The target is a bacterial DUF2442 domain-containing protein, possibly just one domain of it.

Target sequence: MLTEGAVINVVGAEYLHNYMLKVSFSDGAARVIDFGAFLSKSFHPQIRRYLDKSKFITFSVENGDLVWGECDLCFPVADLYENNIC

Starting nanobody (VHH), numbered sequentially along the chain: QVQLVESGGGLVQAGGSLRLSCVVSGSISNIDRLGWYRQAPGKQRELVAAIISNGETVYVDSVKGRFTISKDNAKKTVYLQMNSLKPEDTADYFCNLRRAGSPSGSVWGQGTQVTVSS

Predicted complex (target, then binder):
Amino acid sequence: MLTEGAVINVVGAEYLHNYMLKVSFSDGAARVIDFGAFLSKSFHPQIRRYLDKSKFITFSVENGDLVWGECDLCFPVADLYENNIC
Amino acid sequence: QVQLVESGGGLVQAGGSLRLSCVVSGSISNIDRLGWYRQAPGKQRELVAAIISNGETVYVDSVKGRFTISKDNAKKTVYLQMNSLKPEDTADYFCNLRRAGSPSGSVWGQGTQVTVSS
Repeated sequence: MLTEGAVINVVGAEYLHNYMLKVSFSDGAARVIDFGAFLSKSFHPQIRRYLDKSKFITFSVENGDLVWGECDLCFPVADLYENNIC
Repeated sequence: QVQLVESGGGLVQAGGSLRLSCVVSGSISNIDRLGWYRQAPGKQRELVAAIISNGETVYVDSVKGRFTISKDNAKKTVYLQMNSLKPEDTADYFCNLRRAGSPSGSVWGQGTQVTVSS
């Protein structure tokens, strides 16, 4: 759980395998997050395209956020921090 | 600071081959991905091939079986061997690396043009 009033940013992300990333945060925490279920359950073609590994691995950290494309796929930092992706 | 310098582009007839090189210089740490993107006129830049830090290679479907990515750690160089080239492979090719825990994220080269004539 995030501390009340804390400002946390994503500072790094590393591809592990499948659809799993190790996401690092500005407070020193890290989380291993599996995006596979979220991607597979979506009915939106613009989200499902990231099941293609050549597209999935193009993620980046932009201004404290984890993003794909121009936020075609992006998540609130709190959701990443608490692993509330599904 | 990290710099990427591409070379090996040029004009080639369909069916031909080229090998692109990307020399990485400067301080290198925590590299998550090293690879190649391309951008054709009027299109968005797309990933072509990459080597992941875990040893996996990833290719876009349109180049599988024709292109091979490799690296030489001693020379700090990544290569893209492009065989059976097609006119649709015509693009500006860019070397790219991404750091795992760095706030900078990605580093890009200036690009090298590949033109495949029919």

All structures and binding effects here were computed rather than measured, with each outcome reflecting how a predicted interface was rated.

## Step 1: positions 32 and 59

D32->R + Y59->N gave a large predicted loss. In CDR1, D32 had rested against target E14, despite their like charges, and hydrogen-bonded to the backbone of target Y15. Y59 in CDR2 only grazed target S54. Arginine might seem a natural partner for a glutamate, but the variant could not be placed reliably on the target, so there were no new contacts to interpret.

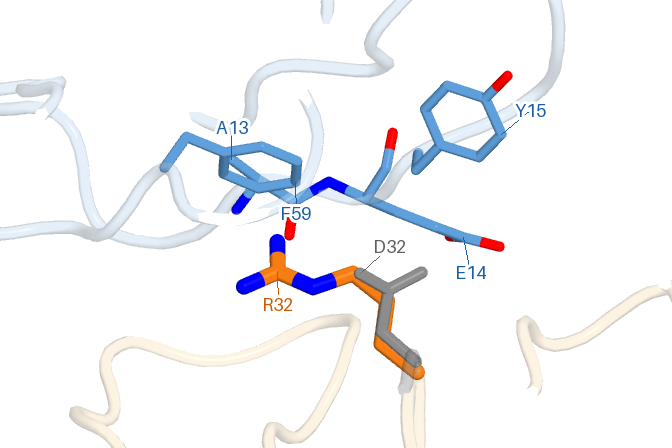
D32->R overlaid on the parent's pose near target A13, E14, Y15 and F59, with the old side chain gray, the new one orange and the target blue. Dashes in these pictures mark polar contacts in a single prediction; the discussion ignores those that don't recur across predictions.

## Step 2: positions 32, 59 and 100

D32->Q + Y59->I + A100->V scored far below the parent sequence, still the starting design. Glutamine removed the negative charge beside target E14 but lengthened the side chain, while valine enlarged a CDR3 residue that lay against the same glutamate. No dependable binding mode emerged, and the three effects could not be separated.

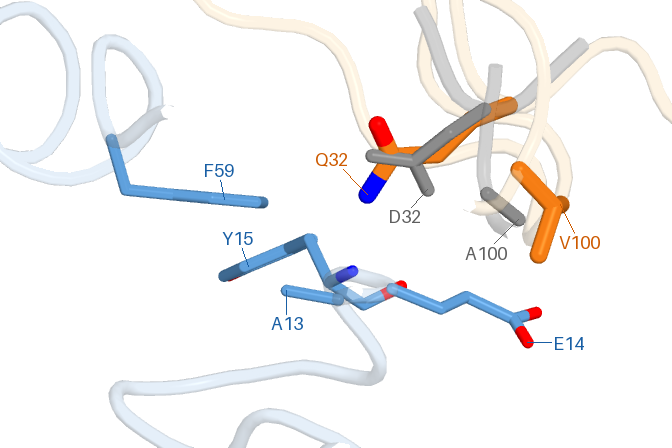
D32->Q and A100->V near target A13, E14, Y15 and F59.

## Step 3: positions 32 and 59

With D32->R + Y59->T, predicted binding was much weaker. Again the complex was too uncertain to read. A long residue at binder position 32 may have disrupted the hydrogen bond to target Y15. However, all three variants so far had also replaced Y59, which could have supported the nanobody's own structure.

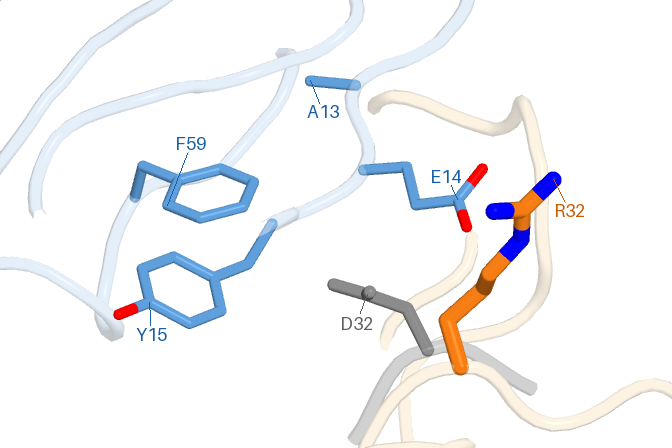
D32->R superimposed on the parent's pose, beside target A13, E14, Y15 and F59.

## Step 4: positions 58, 98 and 103

V58->Q + R98->W + P103->E was predicted to bind far more weakly. V58 in CDR2 had packed against target helix residues K53, S54 and I57. In CDR3, R98 had hydrogen-bonded to the backbone of target I57 and F59, while P103 just brushed target V11. Making a packing residue polar and swapping arginine for a bulky ring were both plausible costs, but there was no trustworthy pose to check.

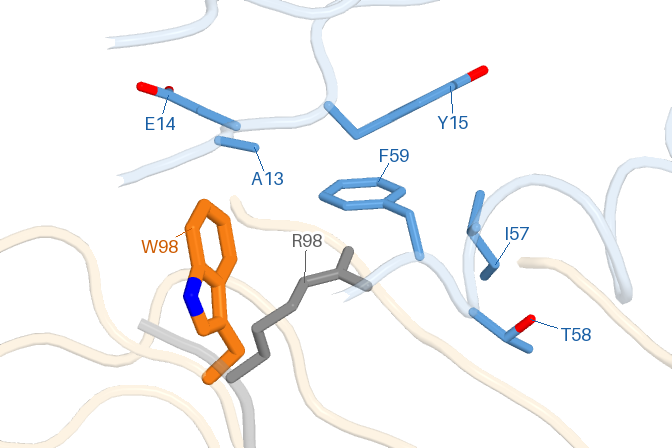
R98->W laid onto the parent's pose near target I57, T58 and F59.

## Step 5: positions 32 and 103

D32->N + P103->Y brought a predicted gain and became the parent sequence. Asparagine, about the size of aspartate, kept the packing on target E14 and the bond to the Y15 backbone without the charge repulsion. Y103 packed against target V11, which proline had hardly reached. Binder E56 also gained a hydrogen bond to target Y15 and a salt bridge to target K53, while framework Y37 lost its packing on target T58. Either substitution, or both, could have helped.

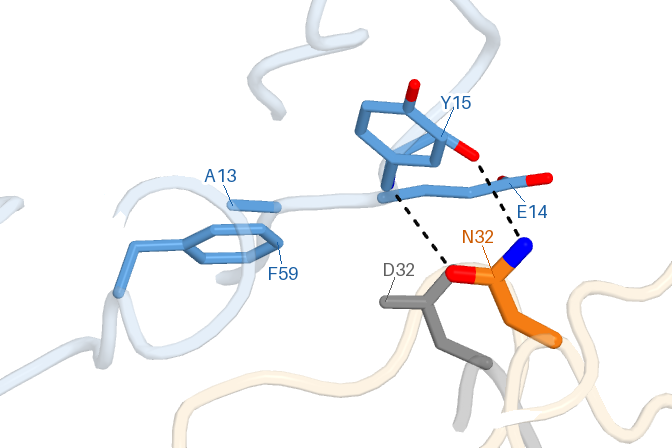
D32->N with target A13, E14, Y15 and F59.

## Step 6: positions 52, 57 and 100

I52->L + T57->L + A100->I caused a large predicted loss. In CDR2, L52 kept isoleucine's contact with target Y15 and added target I57, while binder position 57 made no consistent contact before or after. I100 lay against target E14 as alanine had. Binder R98 lost its bond to the target F59 backbone, but other hydrogen bonds appeared, so the contacts did not explain a drop this large.

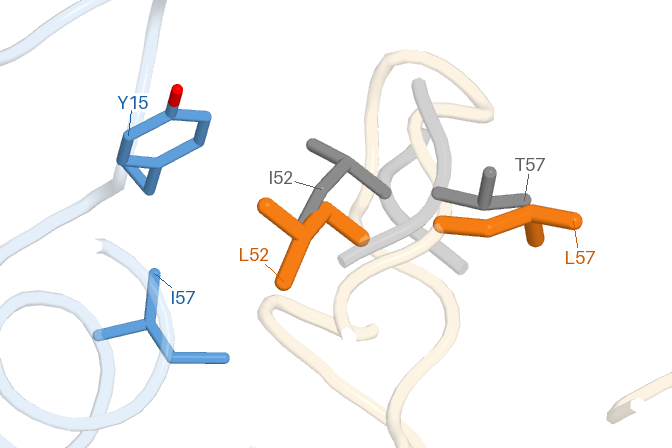
I52->L and T57->L, shown with target Y15 and I57.

## Step 7: positions 98, 100 and 106

R98->N + A100->I + S106->H, all in CDR3, scored above the parent sequence and replaced it. N98 gave up arginine's bond to the target F59 backbone and only skimmed F59 and S60. I100 still packed on target E14. Where serine had made no lasting contact, H106 packed on target S60 and formed hydrogen bonds involving backbone with S60 and E62.

Engaging this target strand plausibly drove the gain, though no substitution was isolated. Since I100 was present here too, it was unlikely to have been the sole problem in step 6.

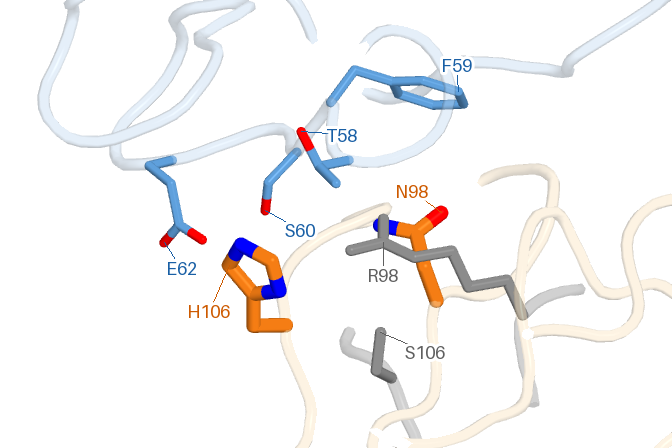
R98->N and S106->H beside target T58, F59, S60 and E62.

## Step 8: position 33

R33->K made predicted binding much weaker. This CDR1 arginine had hydrogen-bonded to the backbone of target I57 and F59 and packed against T58. Lysine merely packed on target I57, and binder H106 also lost its bond to target S60. Because the charge was unchanged, the likely requirement was arginine's flat guanidinium group, which can donate hydrogen bonds to several carbonyls at once.

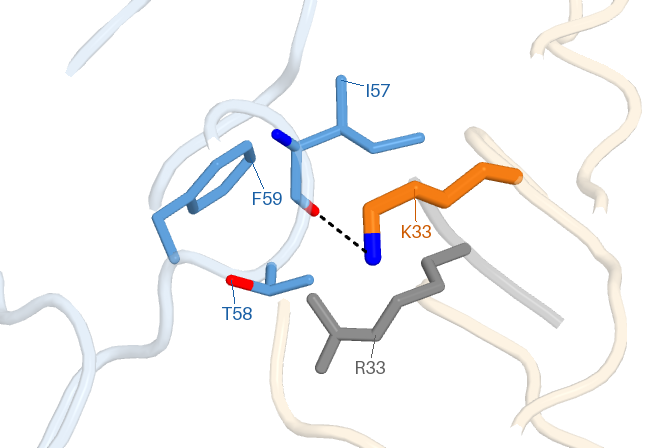
R33->K next to target I57, T58 and F59.

## Step 9: position 99

R99->W was a predicted loss. Both residues made only glancing contact with target A13, so the large ring added no packing. Elsewhere, binder I100 and G105 gained backbone pairing with the target, while binder S53 and S104 lost hydrogen bonds. This mixed exchange gave no clear cause, though tryptophan may have shifted CDR3.

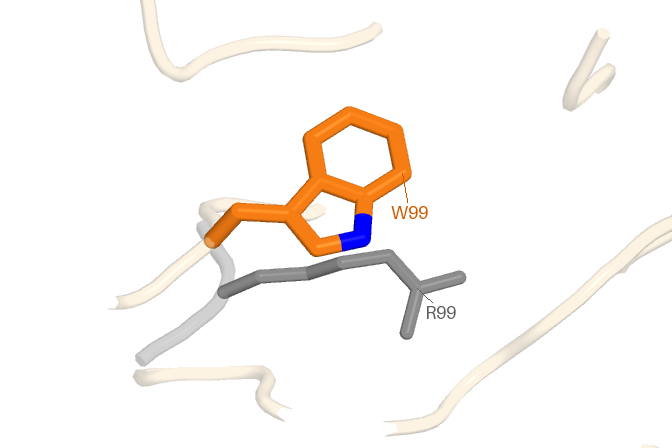
R99->W, with no target residue close enough to be drawn.

## Step 10: position 101

The G101->Y variant was predicted to bind more tightly and was carried forward. Glycine in CDR3 had only brushed target V11, G12 and A13, whereas tyrosine packed on G12. A glycine in a strand leaves an open surface that a flat ring can cover, which probably explained the gain. Binder R33 also added a bond to the target T58 backbone, and binder L47 and V58 packed on target I57, although a few contacts with target residues 13 to 15 disappeared.

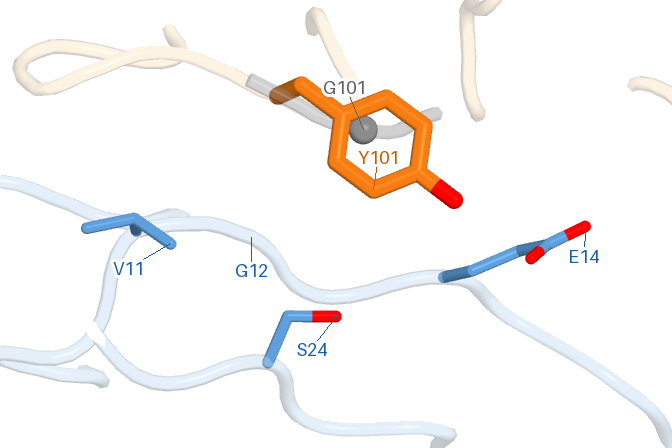
G101->Y with target V11, G12, E14 and S24.

## Step 11: positions 54 and 101

N54->Y + Y101->M scored below the parent sequence. Position 54 in CDR2 stayed peripheral, grazing target E14 and L16 instead of Y15 and L16. M101 packed on both target V11 and G12, but binder R33 and N98 lost their hydrogen bonds to target T58 and S60, respectively. Flexible methionine may have steadied the loop less well than a ring, though Y54 could also have been responsible.

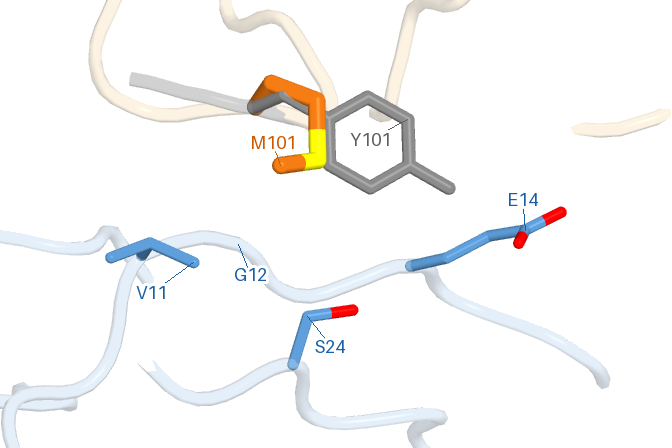
Y101->M near target V11, G12, E14 and S24.

## Step 12: position 103

Predicted binding was weaker with Y103->D. By this point Y103 packed against target loop residue N63 and paired with it backbone to backbone. Aspartate kept neither interaction and only skirted target V61, E62 and N63. It was probably too short to pack there, and its negative charge was a poor match for nearby target E62.

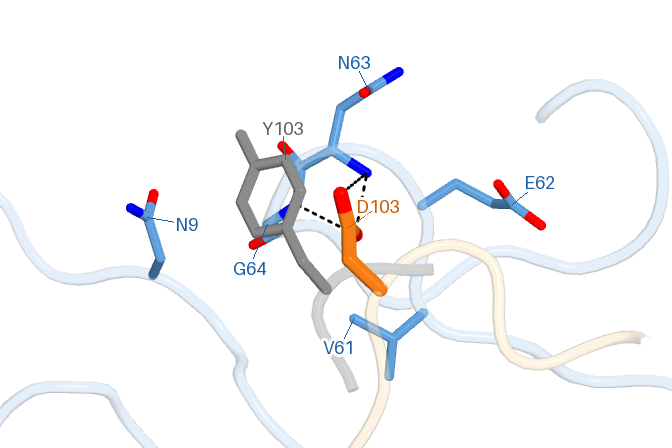
Y103->D beside target V61, E62, N63 and G64.

## Step 13: positions 100 and 102

I100->K + S102->A left predicted binding about the same, and the parent sequence was retained. K100 kept the backbone pairing with target A13 and the packing on E14, and added a salt bridge to E14. A102, like serine, hardly touched the target. The new ion pair may have been worth little on an exposed surface, or been offset by the loss of the one between binder E56 and target K53.

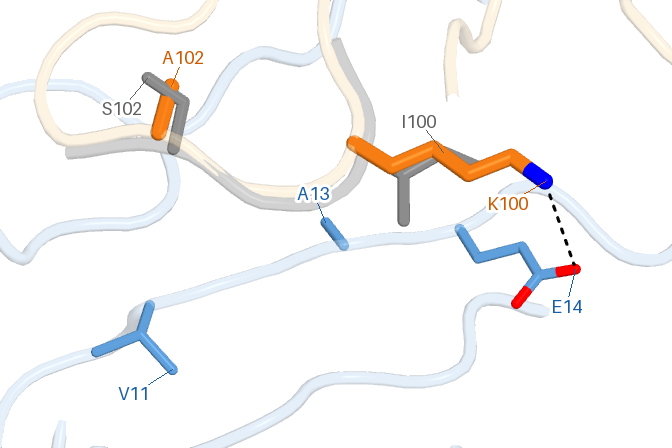
I100->K and S102->A with target V11, A13 and E14.

## Step 14: positions 100 and 104

I100->P + S104->T produced a large predicted loss. P100 preserved the contacts with target A13 and E14, but T104 lost serine's hydrogen bond to target E62. Binder N98 also lost its bond to target S60, Y103 its backbone pairing with target N63, and R33 its bond to target T58. Proline and the branched threonine both restrict the backbone, so either could have pulled CDR3 out of alignment.

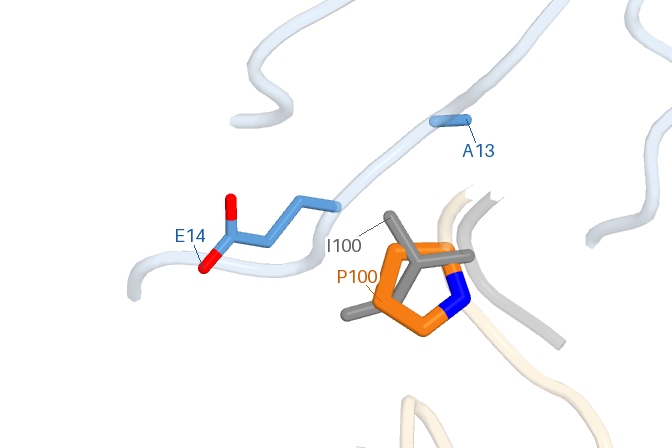
I100->P against target A13 and E14.

## Step 15: positions 103 and 104

Y103->R + S104->K scored above the parent sequence and took its place. R103 retained tyrosine's packing and backbone pairing with target N63, so a ring was not essential there. K104 hydrogen-bonded to target N63, whereas serine had bonded to E62. Two positive charges near target E62 may have improved electrostatic complementarity, consistent with the aspartate result in step 12, although no salt bridge appeared.

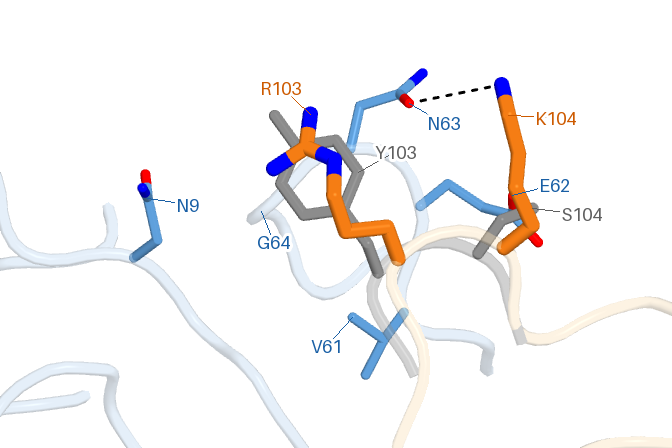
Y103->R and S104->K near target V61, E62, N63 and G64.

## Step 16: position 100

I100->V made no appreciable difference to predicted binding, so isoleucine stayed. Valine kept both the backbone pairing with target A13 and the packing on target E14. Isoleucine's extra carbon apparently contributed little.

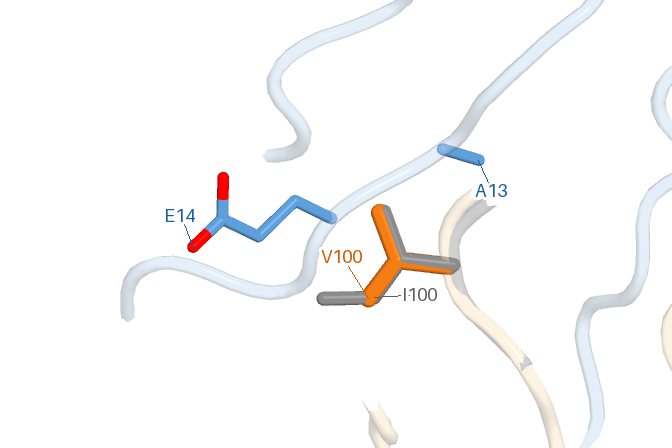
I100->V beside target A13 and E14.

## Step 17: positions 98, 100 and 104

N98->R + I100->A + K104->R was predicted to bind far more weakly. The substitutions replaced the binder residues that had bonded to target S60, A13 and N63, and no reliable complex was obtained. R98 and A100 had both been compatible with the starting interface, so they may have become unsuitable in the remodelled CDR3. R104 could equally have been the cause.

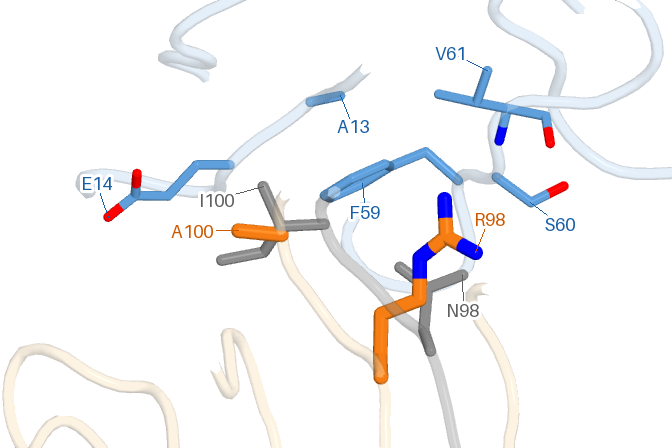
N98->R and I100->A with target A13, E14, F59, S60 and V61.

## The resulting design

The best design came from step 15 and carried D32->N + R98->N + A100->I + G101->Y + P103->R + S104->K + S106->H. It scored far above the starting nanobody, with a confidently predicted interface.

Final sequence: QVQLVESGGGLVQAGGSLRLSCVVSGSISNINRLGWYRQAPGKQRELVAAIISNGETVYVDSVKGRFTISKDNAKKTVYLQMNSLKPEDTADYFCNLNRIYSRKGHVWGQGTQVTVSS

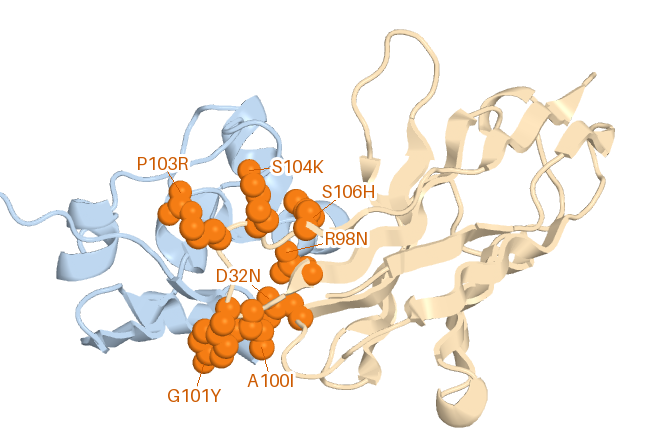
The whole final complex, with the target pale blue, the binder pale orange and side chains that differ from the start as orange spheres.

The predictions favored a binder that hydrogen-bonds to the target's exposed backbone. In CDR1, that meant arginine at 33 for target I57 and F59, and a short, neutral asparagine at 32 for target A13 and Y15. Binder Y37, L47, I52 and V58 supplied largely nonpolar packing against the target helix and Y15.

In CDR3, the predictions favored an aromatic ring at 101 over target G12. Position 100 paired with target A13 through its backbone and accepted isoleucine, valine or lysine. N98, G105 and H106 engaged the target's S60 to E62 strand, and long, positive residues at 103 and 104 suited target N63 and its acidic neighbor.

The clearest things to avoid, each tested alone, were lysine at binder position 33, tryptophan at 99 and aspartate at 103. Long side chains at 32, replacement of binder Y59 and proline at 100 also accompanied large predicted losses, but only in combination with other substitutions, so those warnings are less certain.